The binder covers a mostly helical surface of a Sce7726 family protein from Pseudomonadota, where aromatic and aliphatic side chains lie among lysines and polar groups. The sequence modelled may be just one domain of the protein.

Target sequence: MTDPEIRHLLFARLAKRKSFLESQLCEEVPIQNGLTRADVVFCGKRLECFEIKSHRDTLKRLFSQGWQYEQSFDRVTLVCATKHLNKAFGIIPKWWGVLEVSGSGQLETVRNAQANPYVNVSGMADLLENQDAREILQQFGITTGIKRMHHEQLRKTIAENLTLSQLRDATKNALTQRQLSRWRPSEQVA

Starting binder, a 66-residue miniprotein: SPNMTKEERDVAMLEILSAMYVATRFMQQAVRNNPRLSRAEKRRQVAELDKVLEALEAKAAYYIDN

Predicted complex (target, then binder):
């Protein structure tokens, strides 16, 4: 099964969630100013990352991808072809969920994701572009000098002034608005 | 276990390599957060730990491919 076919199955499964909105499904989300990208981010009650490994993929990058996601998301789930399961279990943390793409072309839960023990404000802020970070700081009444702040200074200022819960809510809003602009550019013209 | 299959041994090795990778990443984070180090010294020590990460990735690739 190809990556697009797996994405279709994943999106159909996520669309069954309570109060689902299409804007909650964010694809190819940059992390650390584009140093890496998450395949799928679901902006629900929690920020959830889904990493996809099709039958044609190698697990070589999964080794470092695990660390790249470790501090940014509330939960992470590997979505992989059956051939990858055994070796993937040796690579991924135990708190990651696993969905298997079966030979029948269905997603089967191998294990549920648990709460990420390492998620923190600095890691979650890595999901933000600089403009997102400035707008969030303004919403929290922090305006002095933010237009002149560079990427790292914006992240530091967020970590000093927001709780993880406040940042989670603000990040969900930023990602969903970014996704809406991608899907409906004519509706976003003002 | 002394009666493990090759696949089970490969998975066990990947578990060890993954734990070492995570530990090395936490060492880098500790270096970055150390207020007693200059920016140049932080860069140097992080770069040395990058060499360890590259070696761990190369070894993991062997067990992934073979």
């Amino acid at each position: 099964m190809t990556d697009p076919e797996i994405r279709h199955l994943l999106f159909a499964r996520l669309a069954k969630r309570k109060s689902f909105l299409e804007s909650q499904l964010c694809e190819e989300v940059p992390i650390q100013n584009g140093l890496t990208r998450a395949d799928v981010v679901f902006c629900g009650k929690r920020l959830e990352c889904f990493e996809i490994k099709s039958h044609r993929d190698t697990l070589k990058r999964l080794f470092s991808q695990g660390w790249q996601y470790e501090q940014s998301f509330d939960r992470v789930t590997l979505v992989c072809a059956t051939k990858h399961l055994n070796k993937a279990f040796g690579i991924i943390p135990k708190w990651w969920g696993v969905l298997e793409v079966s030979g029948s072309g269905q997603l089967e839960t191998v294990r549920n994701a648990q709460a990420n023990p390492y998620v923190n404000v600095s890691g979650m802020a890595d999901l933000l572009e600089n403009q997102d970070a400035r707008e969030i700081l303004q919403q929290f009444g922090i305006t002095t000098g933010i237009k002149r702040m560079h990427h790292e200074q914006l992240r530091k200022t967020i970590a000093e002034n927001l709780t993880l819960s406040q940042l989670r809510d603000a990040t969900k809003n930023a990602l969903t608005q970014r996704q809406l602009s991608r899907w409906r550019p004519s509706e976003q013209v003002a | 276990s002394p009666n493990m299959t090759k696949e089970e041994r490969d998975v066990a090795m990947l578990e060890i390599l993954s734990a070492m990778y995570v530990a090395t990443r936490f060492m880098q984070q500790a270096v970055r957060n150390n207020p007693r180090l200059s920016r140049a010294e932080k860069r140097r020590q992080v770069a040395e730990l990058d060499k360890v990460l590259e070696a761990l990735e190369a070894k993991a690739a062997y067990y992934i491919d073979n």

The binder's first helix runs from target Asn86, Lys87, Gly90 and Ile91 across to target Phe63 and Trp67. Its second helix meets target Leu59, Lys60, Phe63 and Lys87. Each variant is built on, and compared with, the best design so far, called the incumbent. Residues belong to the binder unless marked as the target's.

However plausible they seem, all structures and binding effects here are computed, not measured.

## Positions 25 and 29

The p.Arg25Pro/p.Gln29Arg variant is predicted to bind worse than the incumbent. Pro25 still touches target Trp67, but Arg29 finds no stable replacement for glutamine's hydrogen bond to target Gln71. Phe26 also leaves target Trp67 and Tyr118. Proline lacks the backbone NH that a helix needs, so it may distort this stretch.

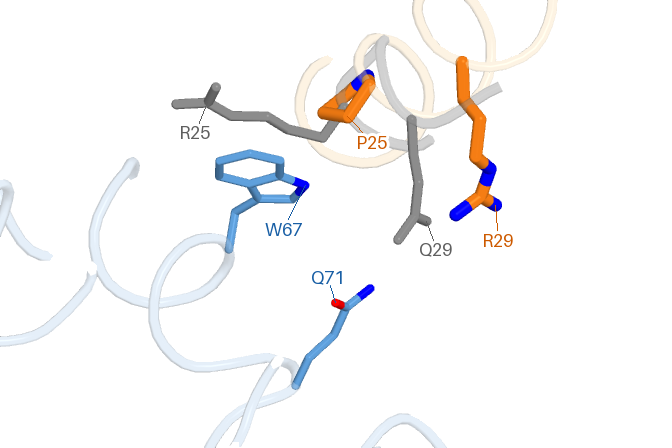
The p.Arg25Pro/p.Gln29Arg edits beside target Trp67 and Gln71, with old side chains gray, new ones orange and target residues blue. Dashes in these pictures mark polar contacts in a single prediction; the text counts only contacts that most of the models share.

## Positions 25 and 63

Modelled engagement by p.Arg25Ser/p.Tyr63His remains about the same. Serine keeps arginine's contact with target Trp67, and position 63 bonds to target Lys87 through its backbone, which histidine supplies equally well. Neither original side chain seems essential here, and the starting design stays the incumbent.

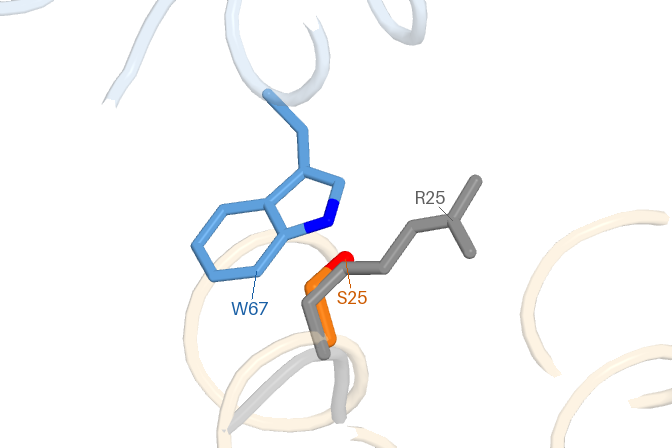
The p.Arg25Ser edit beside target Trp67.

## Positions 15 and 26

In the predictions, p.Glu15Ala/p.Phe26Arg appears to boost binding. Phe26 lay against target Trp67 and Tyr118; arginine keeps the tryptophan contact and adds a salt bridge to target Glu70. Its long stem and charged tip suit an aromatic ring next to an acid. Ala15 still rests on target Gly90, though a backbone hydrogen bond there disappears. Neither edit can be credited alone, and both enter the incumbent.

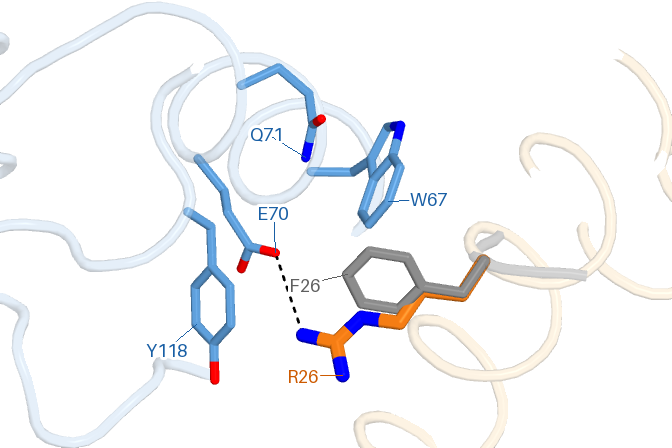
The p.Phe26Arg edit with target Trp67, Glu70, Gln71 and Tyr118.

## Positions 7 and 21

Once p.Glu7Gln/p.Tyr21Thr is made, the predicted interaction is severely undermined. Gln7 preserves glutamate's hydrogen bond to target Asn86. Tyr21 covered target Phe63 and Ser64, whereas the short, branched threonine only grazes the phenylalanine. Ser18 loses that ring too, so poorer coverage of it is the likelier cause.

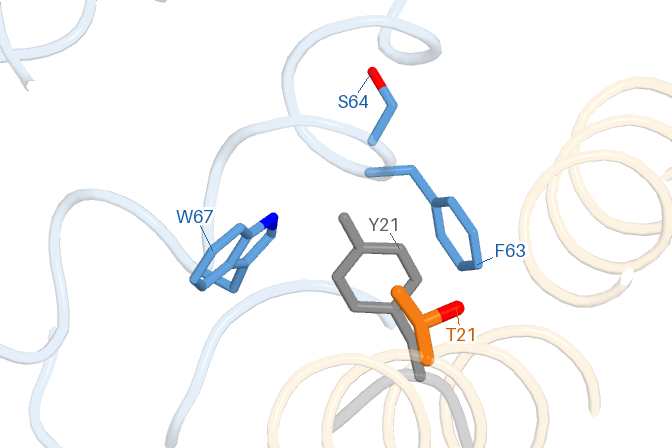
The p.Tyr21Thr edit with target Phe63, Ser64 and Trp67.

## Positions 15 and 60

Set against the incumbent, p.Ala15Val/p.Ala60Glu is predicted to bind far worse. No reliable bound arrangement emerges, so only the old contacts offer clues. Ala15 sat against target Gly90 and Ala60 against target Phe63. Valine may fit awkwardly, or glutamate may force a charge against a nonpolar ring.

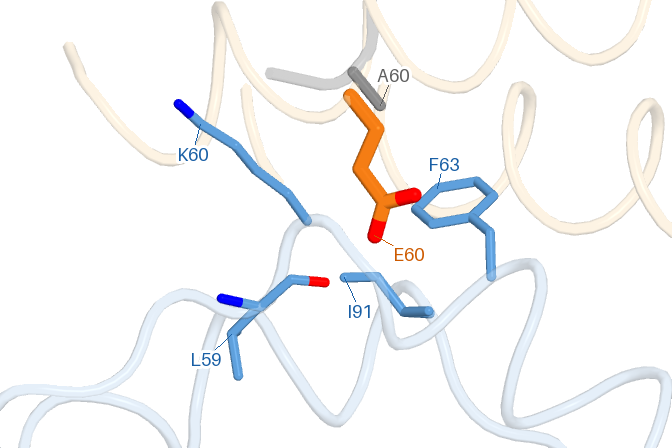
The p.Ala60Glu edit, overlaid on the incumbent's pose, with target Leu59, Lys60, Phe63 and Ile91.

## Positions 25 and 65

Computed engagement by p.Arg25Asp/p.Asp65Pro wanes sharply. Position 25 trades its contact with target Trp67 for a negative charge near target Glu70. Proline gives up Asp65's salt bridge to target Lys60, and neighbouring Ile64 loses its backbone hydrogen bond to target Lys87. Both helices plausibly suffer.

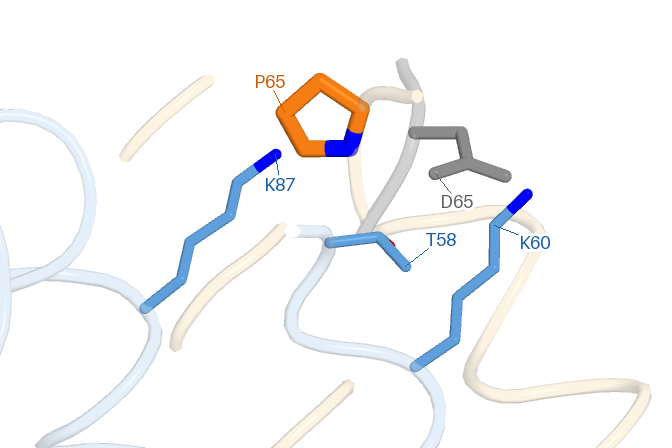
The p.Asp65Pro edit with target Thr58, Lys60 and Lys87.

## Positions 7 and 26

According to the modelling, p.Glu7Tyr/p.Arg26Tyr appears to compromise binding greatly. Tyr7 lies against target Asn86 and Lys87 but lacks glutamate's hydrogen bond. Tyr26 keeps target Trp67 while reducing the salt bridge with target Glu70 to a hydrogen bond. The new rings apparently cannot repay those polar losses.

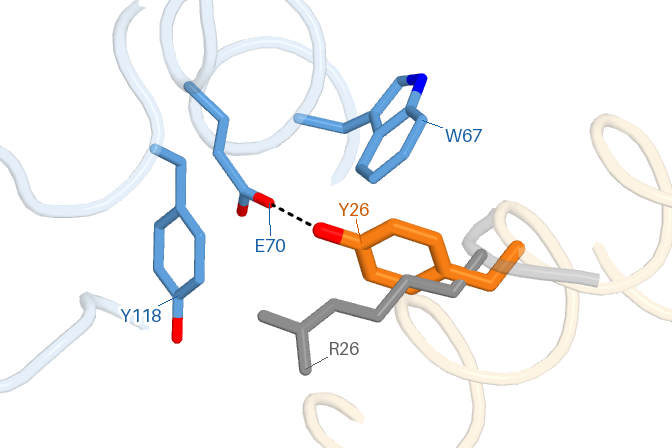
The p.Arg26Tyr edit with target Trp67, Glu70 and Tyr118.

## Positions 11 and 61

With p.Val11Ser/p.Ala61Glu in place, the predicted interaction is essentially preserved. Serine exchanges valine's packing against target Asn86 and Lys87 for hydrogen bonding to the backbone of target Asn86 and Gly90. Glu61 keeps alanine's contact with target Lys60 and adds a salt bridge. The new polar bonds bring no net gain, perhaps because water competes for them, and neither edit is kept.

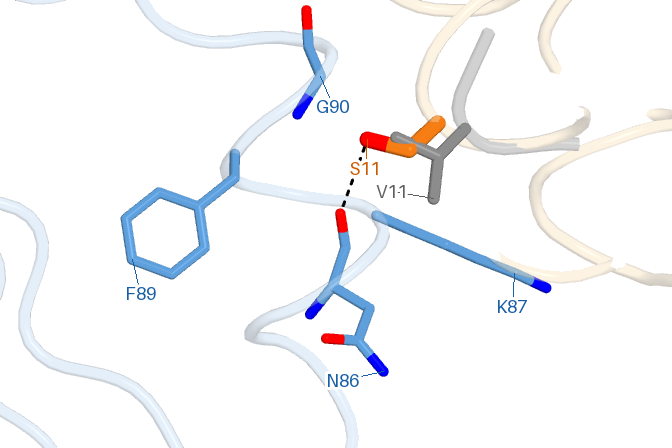
The p.Val11Ser edit with target Asn86, Lys87, Phe89 and Gly90.

## Positions 21 and 22

Compared with the incumbent, p.Tyr21His/p.Val22Arg is predicted to bind better. Histidine retains tyrosine's contacts with target Phe63 and Ser64. Val22 scarcely reached target Trp67, but arginine lies against target Trp67 and Pro93, pairs with target Glu70 and hydrogen-bonds to the backbone of target Ile91.

Arg26 gives up its own bridge to that glutamate and now engages target Tyr118, while Arg25 gains a bond to the backbone of target Ser64. Arg22's reach is the likeliest explanation, although it is not tested alone. Both edits join the incumbent.

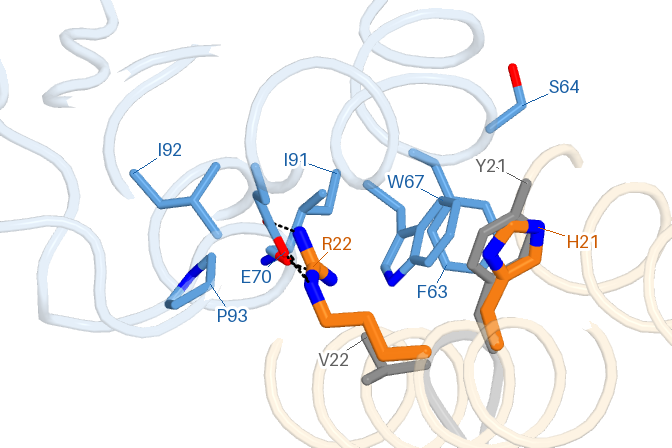
The p.Tyr21His/p.Val22Arg edits with target Phe63, Ser64, Trp67, Glu70, Ile91 and Pro93.

## Positions 21 and 22 again

Modelled engagement by p.His21Asn/p.Arg22Gln wanes. Asparagine keeps target Phe63 but loses target Ser64. Glutamine, shorter than arginine and uncharged, merely brushes target Glu70 and Pro93, without the salt bridge or backbone bond. Polarity alone seems a poor substitute for a ring and a long cation.

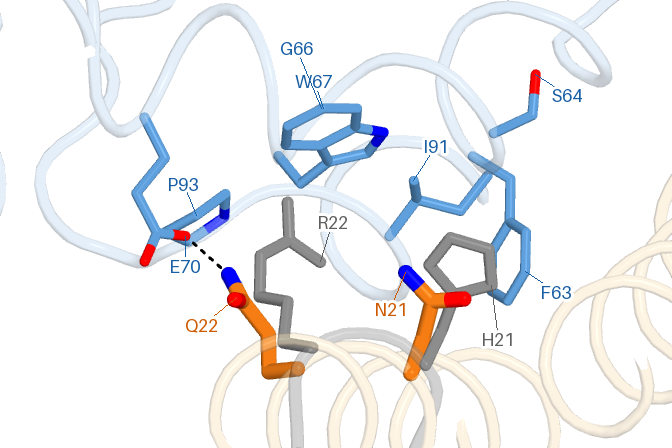
The p.His21Asn/p.Arg22Gln edits with target Phe63, Ser64, Trp67, Glu70, Ile91 and Pro93.

## Positions 56 and 61

In the calculations, p.Leu56His/p.Ala61Thr appears neutral. Histidine meets target Phe63 more fully than leucine did, and threonine touches target Lys60 as alanine did. An extra contact need not improve a design, and the incumbent stands.

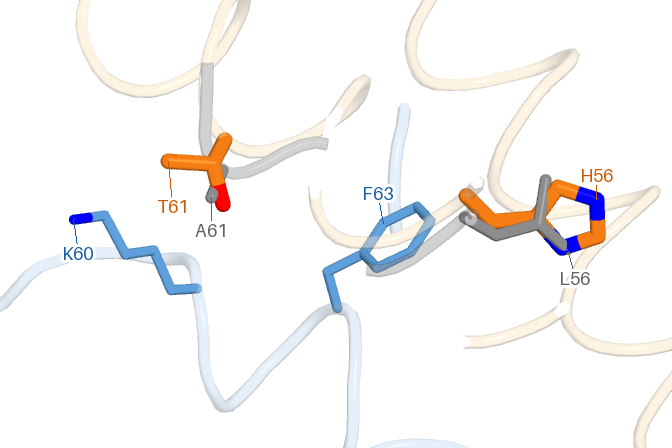
The p.Leu56His/p.Ala61Thr edits with target Lys60 and Phe63.

## Positions 26 and 57

Once p.Arg26Asp/p.Glu57Gln is made, the predicted interaction is undermined. Gln57 keeps glutamate's contacts with target Phe63 and Ser64, but the short aspartate loses Arg26's hold on target Tyr118. Ser18 and Arg22 also lose their bonds to the backbone of target Ile91, suggesting that the effect spreads along the first helix.

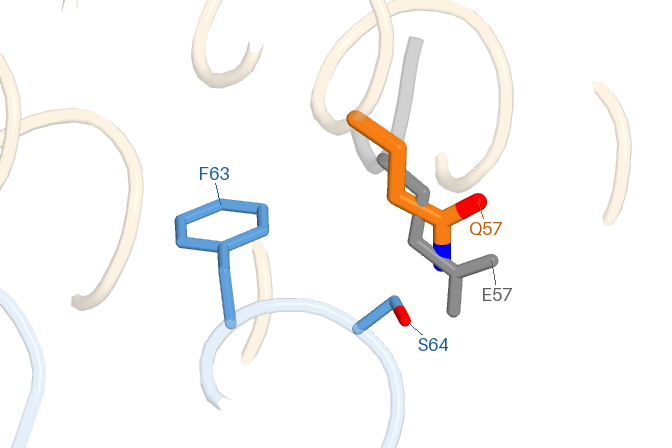
The p.Glu57Gln edit with target Phe63 and Ser64.

## Positions 14 and 25

The p.Leu14Phe/p.Arg25Glu variant is predicted to bind far worse than the incumbent. It yields no trustworthy docked structure. Leu14 fitted against target Lys87 and Ile91, where a ring may be too bulky. Arg25 engaged target Ser64 and Trp67; glutamate there could repel target Glu70, as the earlier aspartate may have done.

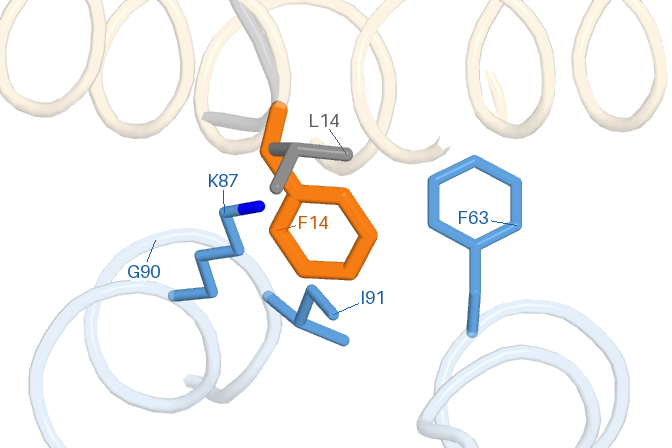
The p.Leu14Phe edit, overlaid on the incumbent's pose, with target Phe63, Lys87, Gly90 and Ile91.

## Positions 7 and 14

Computed engagement by p.Glu7Asp/p.Leu14Phe falls steeply. Aspartate, one carbon shorter than glutamate, loses the hydrogen bond to target Asn86. Phe14 keeps leucine's contacts and adds target Gly90, yet Ala15 leaves that glycine, and His21 and Arg25 lose target Ser64. The larger ring may be nudging the helix out of place.

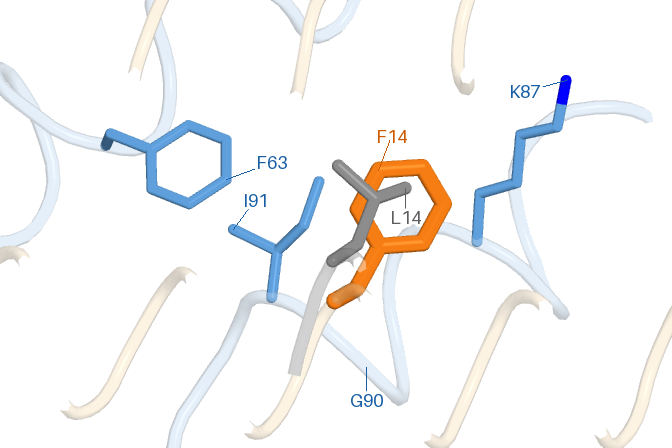
The p.Leu14Phe edit with target Phe63, Lys87, Gly90 and Ile91.

## Positions 14 and 65

In the modelling, p.Leu14Tyr/p.Asp65Glu appears to compromise binding heavily. Glu65 preserves the salt bridge to target Lys60, which directs suspicion toward the tyrosine. Tyr14 hydrogen-bonds to target Lys87 but loses target Ile91, while Arg22 loses target Pro93 and its backbone bond. Again, a ring seems to fit poorly where leucine sat.

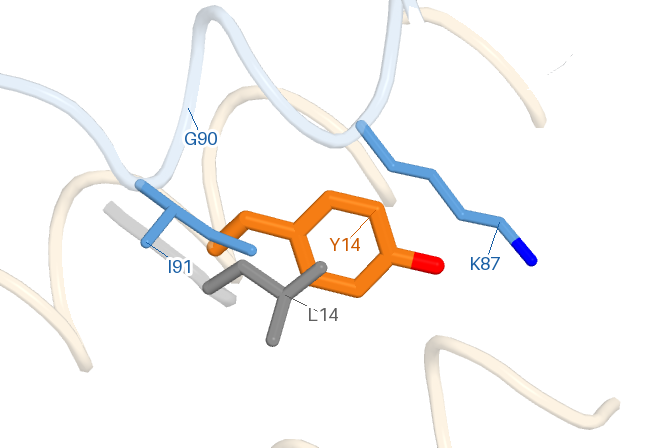
The p.Leu14Tyr edit with target Lys87, Gly90 and Ile91.

## What the target favors

The best design carries p.Glu15Ala/p.Tyr21His/p.Val22Arg/p.Phe26Arg. It is predicted to bind far better than the start, with a confidently modelled interface.

Final binder sequence: SPNMTKEERDVAMLAILSAMHRATRRMQQAVRNNPRLSRAEKRRQVAELDKVLEALEAKAAYYIDN

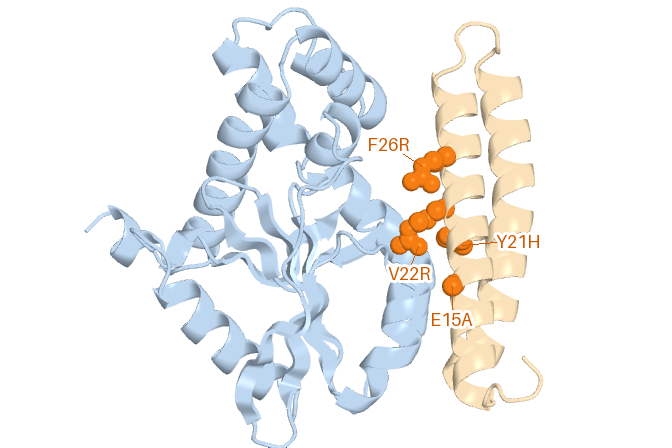
The final complex, with the target pale blue, the binder pale orange and side chains that differ from the start as orange spheres.

Because edits always come in pairs, individual preferences remain inferences. The predictions favor leucine at binder position 14 against target Lys87 and Ile91, a ring at 21 over target Phe63 and Ser64, and arginines at 22 and 26 around target Trp67, Glu70 and Tyr118. They also support keeping alanines at 15 and 60, Glu7 on target Asn86, Ile64 against target Leu59, Lys60 and Ile91, and an acid at 65 for target Lys60. Positions 11, 56, 61 and 63 look more tolerant.

The predictions disfavor aromatic bulk at 14, smaller side chains without a ring at 21, acids at 25, 26 or 60, and proline at 25 or 65.